# Editing a minibinder against a bacterial nuclease domain

The target is a bacterial protein annotated as containing a Phage-Barnase-EndoU-ColicinE5/D-RelE like nuclease 2 domain, and the sequence here may be just one domain of it. The binding site spans helices, strands and loops, mixing hydrophobic side chains with histidines, hydroxyl groups and several lysines.

Target sequence: MEFTKSISGKEIRLTFKQWFHIIESHDYMGGNIEKVMETISSPDYIIKGIKGELIAIKHYHNTNIGEKCCVVVYKEEEKEGFIITAFFTSKPETIRKGGVVWQKQKLE

Starting minibinder, 82 residues: NEEVDELGFTENERILREFYDLIGQFQLVMDKAKEEGLDVEKAIRIIEKAVEVAEEYNTEVAYKALGLFLYVAFEDLIELLQ

A model of the two together, with the target as the first chain:
């Protein structure tokens, strides 16, 4: 079981069963668990979905399938949370439905 | 009284996972289609419509409708890539 801390300070869990299911859906994600964890802990921005889920997005200039954004869908509860799924996309704007609820500050 | 699956997901969480997994798969297919020079605008509109339906109704029926729209778009793009 893996953990990462979200920008709201909650521990976000990913079980090995859940990770294997992510790879079944998105086979290129094999070997990219660290990017998934980093996208939760240090996203570029976060969107809130229609059922209250959170979607963390981080751009990566180079992945095993080229330049992509990492997208991690997760849920936060009162003290902790968990990852629902993750994948790469070059067009994160096409999954955006709810508004941005957090974004990384620009450099000074 | 909330039942969970073997991953520890409730039915609603499983529906969210399946929805986002389909979106991610279609986006990768759209990337490949665009690289081949195909017009992906119809597929983008189908995905946008599917998300709109899911948001408006937020029910099991909306999930099935979303799946049907995405399934049609996915098959069309695969045929174009062959």
């Amino acid at each position: 079981m893996e953990f990462t801390k979200s920008i709201s300070g909650k521990e976000i869990r990913l079980t090995f069963k859940q990770w294997f299911h992510i790879i079944e859906s998105h086979d290129y994600m094999g070997g990219n668990i660290e990017k998934v964890m980093e996208t939760i802990s240090s996203p570029d921005y976060i969107i809130k979905g229609i059922k209250g889920e959170l979607i963390a997005i981080k751009h990566y200039h180079n992945t095993n399938i080229g330049e992509k954004c990492c997208v991690v869908v997760y849920k936060e509860e009162e003290k902790e949370g968990f990852i629902i799924t993750a994948f790469f996309t070059s067009k994160p704007e096409t999954i955006r439905k709810g508004g941005v609820v957090w974004q990384k500050q620009k450099l000074e | 009284n909330e039942e969970v699956d073997e991953l520890g997901f409730t039915e609603n969480e499983r529906i969210l996972r399946e929805f986002y997994d389909l979106i991610g798969q279609f986006q990768l297919v759209m990337d490949k289609a665009k690289e081949e020079g195909l017009d992906v605008e119809k597929a983008i509109r189908i995905i946008e419509k599917a998300v709109e339906v899911a948001e408006e109704y937020n029910t099991e029926v909306a999930y099935k409708a979303l799946g049907l729209f995405l399934y049609v778009a996915f098959e069309d793009l695969i045929e174009l890539l062959q």

Every structure and binding effect described here is a model prediction, not an experimental finding.

The starting binder lays its first helix across the site. Its Y20 rests on target E53, I55 and V73, its D21 hydrogen bonds to target S25, H26 and T85, and its E13 and D31 pair with target lysines. Each candidate is made from, and compared with, the best design so far, called the template.

1. The first candidate combines T to S at position 10, D to E at position 31 and E to K at position 55. Its predicted affinity sinks far below the template's. In the template, binder D31 forms a salt bridge with target K68 and a hydrogen bond with target S90, binder E55 leans on target I50, and binder T10 has no lasting contact. The candidate cannot be placed reliably on the target. A longer acid at 31 or the reversed charge at 55 could be responsible, but the edits cannot be separated.

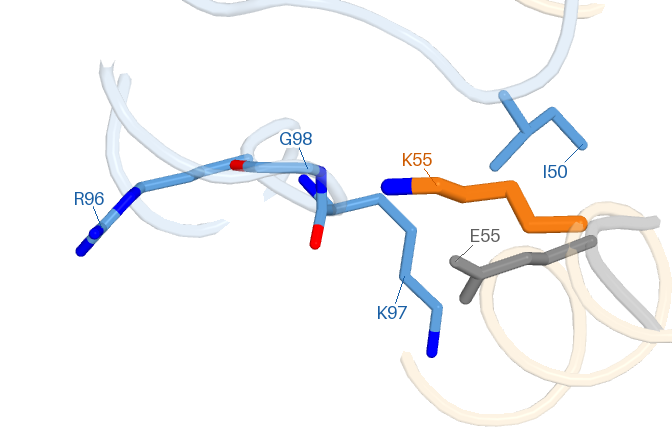
E to K at position 55, overlaid on the template's pose, with the old side chain gray, the new one orange and target I50, R96 and K97 blue. In every panel, a dashed line is a polar contact in that particular model; the text counts only contacts that most of the models share.

2. With L to D at position 7, predicted binding appears essentially unaffected. Binder L7, in the loop before the first helix, lies against target K17, Q18 and H21. Aspartate gives up that packing but keeps the backbone hydrogen bond to target Q18, while binder D21 gains a bond to target H21. The leucine's packing seems dispensable, or the new bond offsets its loss. The template stays.

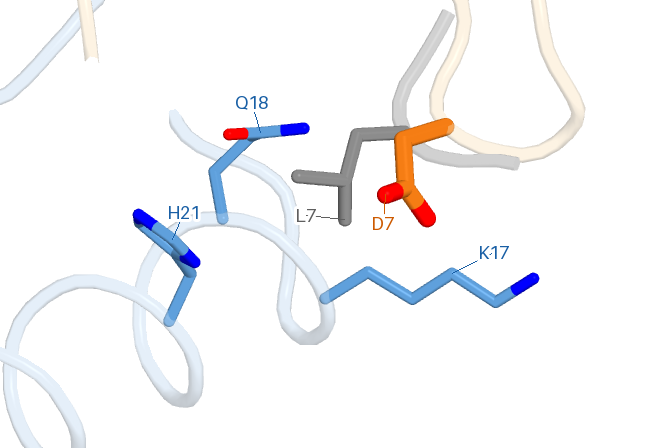
L to D at position 7, beside target K17, Q18 and H21.

3. Under E to A at position 13, D to L at position 21 and Q to V at position 27, modelled binding is severely impaired. The new side chains cannot make binder E13's salt bridge to target K75, D21's hydrogen bonds to target S25, H26 and T85, or Q27's to target T89, T94 and the K91 backbone. No dependable complex emerges. Removing so much polar pairing at once is a plausible cause, though no single edit can be blamed.

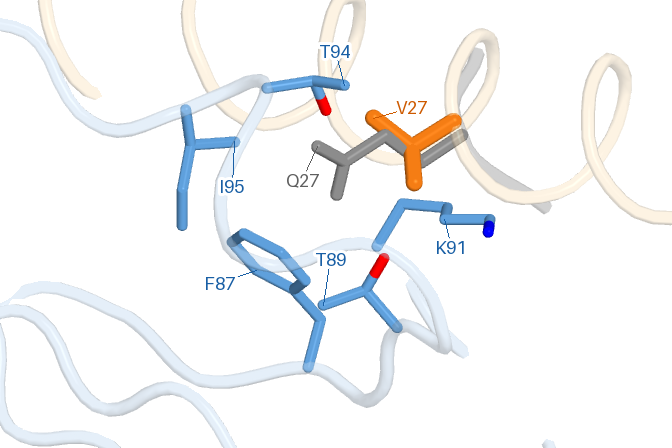
Q to V at position 27, overlaid on the template's pose near target F87, T89 and T94.

4. The next edit is D to N at position 31, and computed affinity falls far below the template's, with no trustworthy binding arrangement. Asparagine is about the size of aspartate and could still hydrogen bond to target S90, but it has no charge to offer target K68. That points to the salt bridge as an important part of this contact.

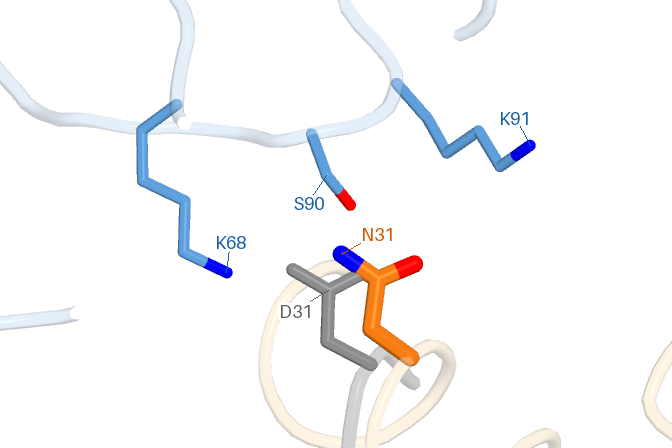
D to N at position 31, overlaid on the template's pose near target K68, S90 and K91.

5. In the presence of L to Y at position 16, Q to V at position 27 and I to K at position 44, predicted binding appears greatly enhanced. Binder L16 touches target K51 and E53, whereas tyrosine reaches target I50, E53 and I84. Binder V27 trades glutamine's hydrogen bonds for packing against target F87 and T89. Position 44 makes no stable contact either way. The binder shifts: its R17 bonds to target Q18, its L68 and Y71 meet target I50 and K97 respectively, and its opening loop loses some contacts. Better hydrophobic fit may explain the gain. This becomes the template, with all three edits carried forward.

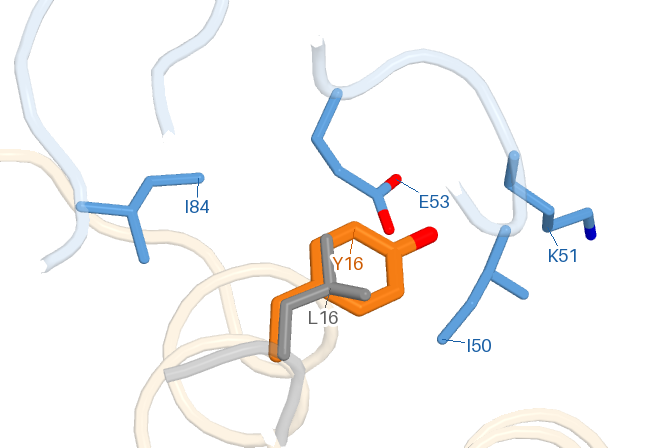
L to Y at position 16, among target I50, K51, E53 and I84.

6. Under E to S at position 6, D to P at position 21 and D to P at position 76, binding is predicted to be badly impaired, and the binder finds no reliable placement. In the template, binder E6 pairs with target K17, binder D21 bonds to target H21, S25, H26 and T85, and binder D76 bonds to target T94. Besides removing these acids, the edits put prolines into two helices. Proline lacks a backbone NH and may distort them.

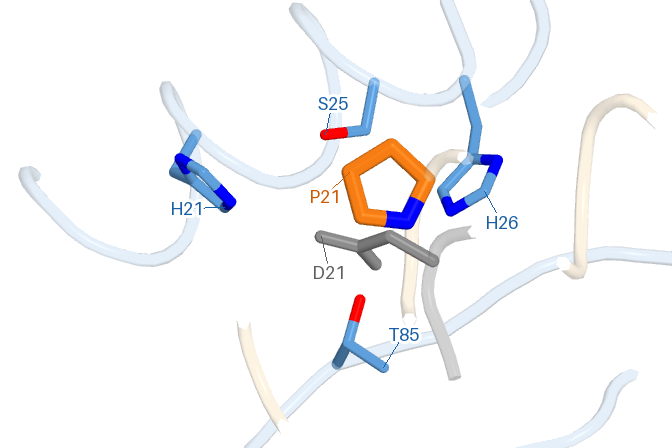
D to P at position 21, overlaid on the template's pose near target H21, S25, H26 and T85.

7. With L to Y at position 7, expected affinity rises above the template's. Tyrosine lies against target K17 and Q18, just as leucine does. Elsewhere, binder F9 regains target I84 and binder Y16 loses target I50. The broad ring may seat the loop better, although the contacts alone do not clearly explain the gain. Y7 is carried forward in the new template.

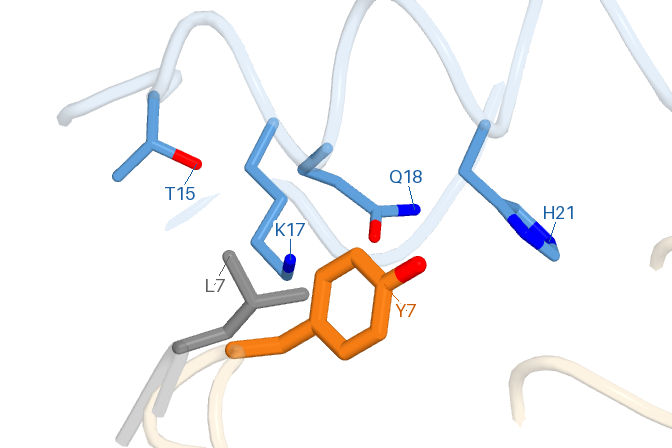
L to Y at position 7, beside target T15, K17, Q18 and H21.

8. Given R to Q at position 17, Q to T at position 25 and V to N at position 27, modelled binding appears sharply diminished. Binder Q17 loses arginine's hydrogen bond to target Q18 and bonds instead to target H21 and the I84 backbone. The shorter binder T25 loses the bond to the target's S25 backbone, and binder N27 swaps packing on target F87 and T89 for bonds to target T89 and T94. The binder also moves. New hydrogen bonds evidently need not repay the contacts they replace.

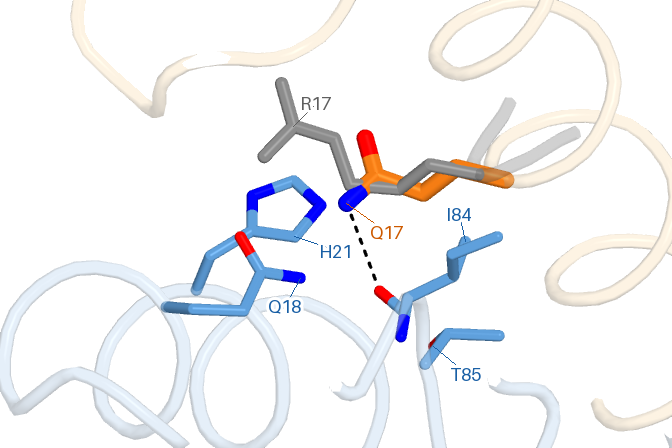
R to Q at position 17, among target Q18, H21, I84 and T85.

9. Under L to H at position 28, Y to E at position 71 and E to L at position 79, computed binding is heavily impaired. Binder H28 still touches target Y28, though with a more polar side chain. Binder E71 loses tyrosine's faint contact with target T94 and K97, and binder L79 gives up the salt bridge to target K91. Any of these could contribute, and a new bridge from binder E35 to target K68 does not rescue the candidate.

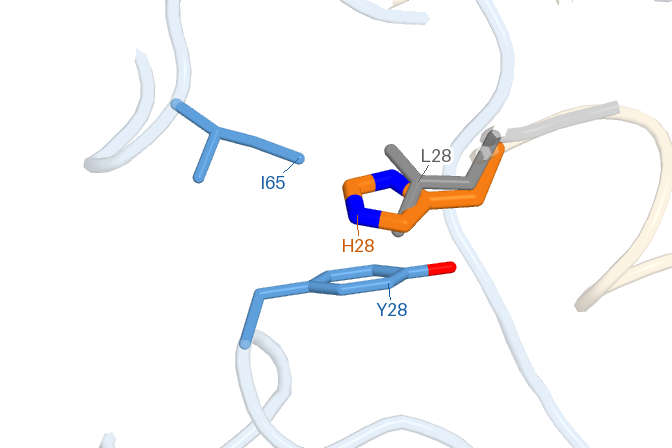
L to H at position 28, beside target Y28 and I65.

10. Changing R to W at position 17 drops predicted affinity far below the template's. Binder R17 lies along target H21 and I84 and hydrogen bonds to target Q18, while the tryptophan candidate yields no convincing complex. A rigid ring is probably a poor substitute for a flexible chain with a polar tip.

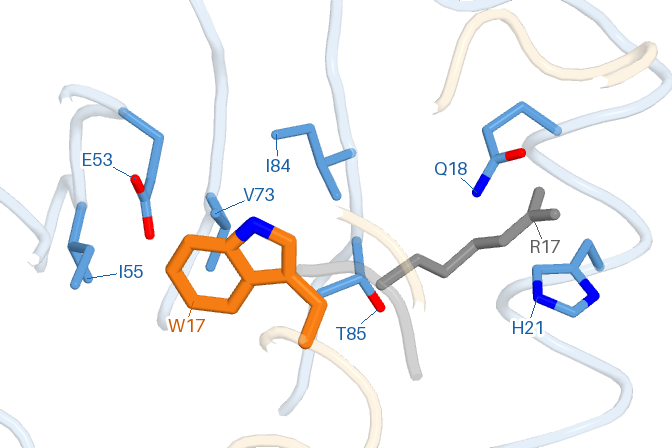
R to W at position 17, with target Q18, H21, E53 and I84.

11. With D to L at position 76, predicted binding appears greatly diminished, and the binder's placement becomes uncertain. Binder D76, on the third helix, only grazes target T94, so its contacts do not explain a loss this large. Its negative charge might matter near this lysine-rich site.

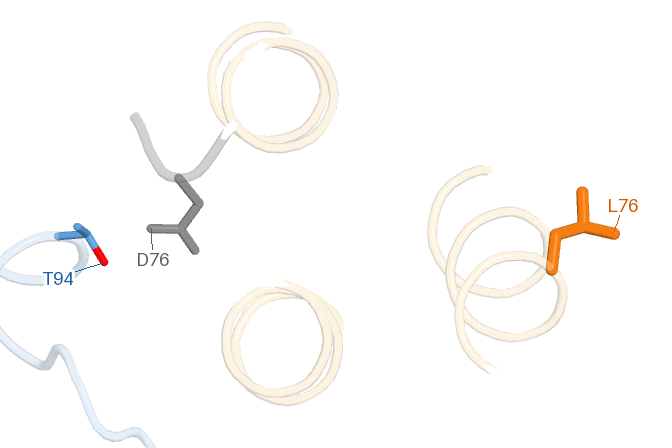
D to L at position 76, overlaid on the template's pose near target T94.

12. Under Y to L at position 16, R to W at position 17 and E to D at position 75, modelled binding is strongly impaired. Binder L16 touches target I50, K51 and E53 but loses target I84, and binder D75 loses a glancing contact with target T94. Here binder W17 does fit against target Q18, H21 and I84, though without arginine's hydrogen bond. Bulk alone may therefore not be tryptophan's problem.

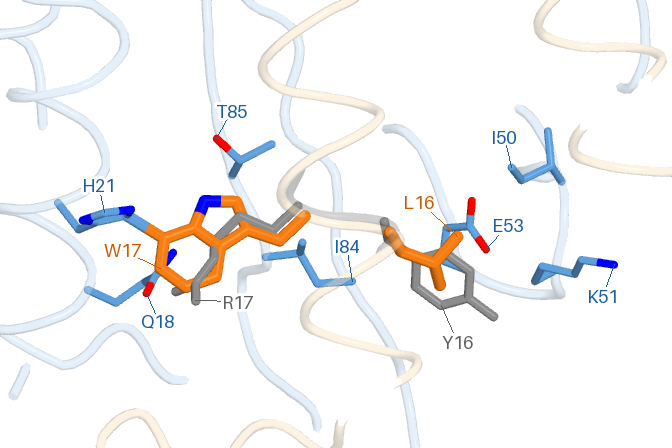
R to W at position 17 and Y to L at position 16, with target Q18, H21, I50, E53 and I84.

13. For D to E at position 21, computed affinity sinks far below the template's. Binder D21 hydrogen bonds to target H21, S25, H26 and T85, but glutamate holds no lasting contact. The binder shifts, and its Y7 and R17 lose interactions with target Q18. Since the charge is unchanged, this polar cluster seems to need aspartate's exact reach.

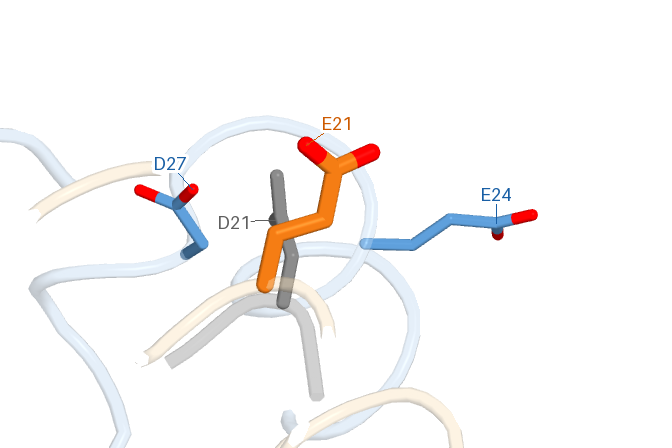
D to E at position 21, with the template overlaid on the candidate's pose near target E24 and D27.

14. In the presence of E to K at position 13, Y to M at position 20 and V to K at position 61, predicted binding appears much diminished, with no well-defined complex. Binder K13 puts a positive charge where glutamate pairs with target K75, and binder K61 adds another where valine brushes target K51. Binder M20 lacks tyrosine's ring and hydroxyl. Both repulsion and lost packing are plausible causes.

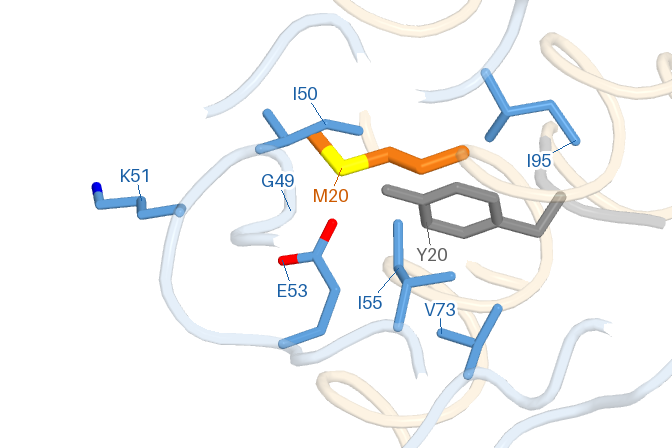
Y to M at position 20, overlaid on the template's pose near target I50, E53, I55 and V73.

15. Under Y to R at position 20 alone, binding is expected to be severely impaired. Binder Y20 nestles against target I50, I55 and V73 while hydrogen bonding to target E53. Arginine could in principle pair with that glutamate, yet no reliable complex results. This largely hydrophobic patch seems to favor an aromatic ring with a polar tip.

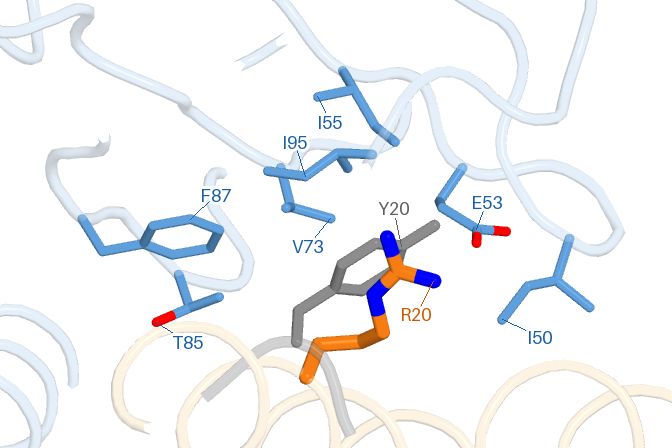
Y to R at position 20, overlaid on the template's pose near target I50, E53, I55 and V73.

16. Reverting V to Q at position 27 sends predicted affinity far below the template's. Glutamine recovers its hydrogen bonds to target T89 and T94 but loses target F87. The binder shifts, parting its Y20 from target I50 and its I23 from target I95. This isolates one edit from candidate 5 and shows that valine matters in the current template, probably because a compact nonpolar side chain lets the helix settle against the target.

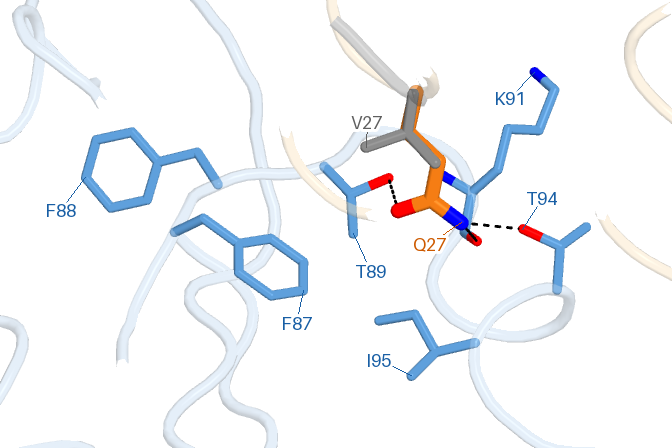
V to Q at position 27, among target F87, T89, T94 and I95.

17. With V to M at position 27, L to H at position 28 and D to L at position 76, modelled binding appears sharply diminished. Binder M27 touches target T89 and I95 but loses target F87, binder H28 stays on target Y28, and binder L76 loses the light touch on target T94. The edit at 76 is very costly alone, so this says little about the other two.

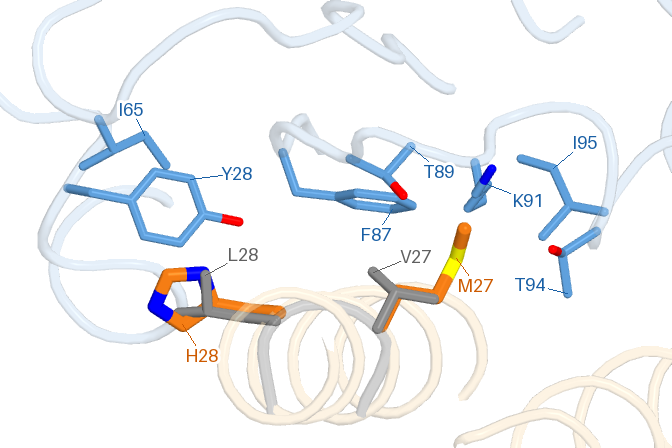
V to M at position 27 and L to H at position 28, with target Y28, F87, T89 and I95.

The best design overall is candidate 7, predicted to bind far better than the start. It carries L to Y at position 7, L to Y at position 16, Q to V at position 27 and I to K at position 44.

Final sequence: NEEVDEYGFTENERIYREFYDLIGQFVLVMDKAKEEGLDVEKAKRIIEKAVEVAEEYNTEVAYKALGLFLYVAFEDLIELLQ

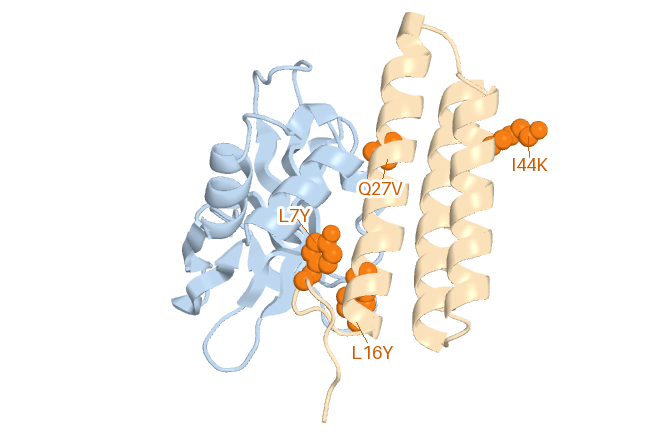
The final complex, with the target pale blue, the binder pale orange and the side chains that differ from the start as orange spheres.

The predictions favor a binder whose first helix matches this site patch by patch. They want aspartate at 21 for target H21, S25, H26 and T85, tyrosine at 20 for target I50, E53, I55 and V73, and arginine at 17 for target Q18, H21 and I84. Further along, they prefer a compact valine at 27 against target F87 and T89, and a charged aspartate at 31 for target K68. In the opening loop, position 7 tolerates aspartate in the starting design and gains from tyrosine later. Binder Y16, L28 and the lysine-pairing acids E13 and E79 also look worth keeping, though that evidence comes only from combined edits.

The predictions disfavor lengthening binder D21, neutralizing binder D31, and placing tryptophan at 17, arginine at 20, a polar amide at 27 or leucine at 76. Less directly, they also argue against prolines in the binder's helices and positive charges facing the target's lysines.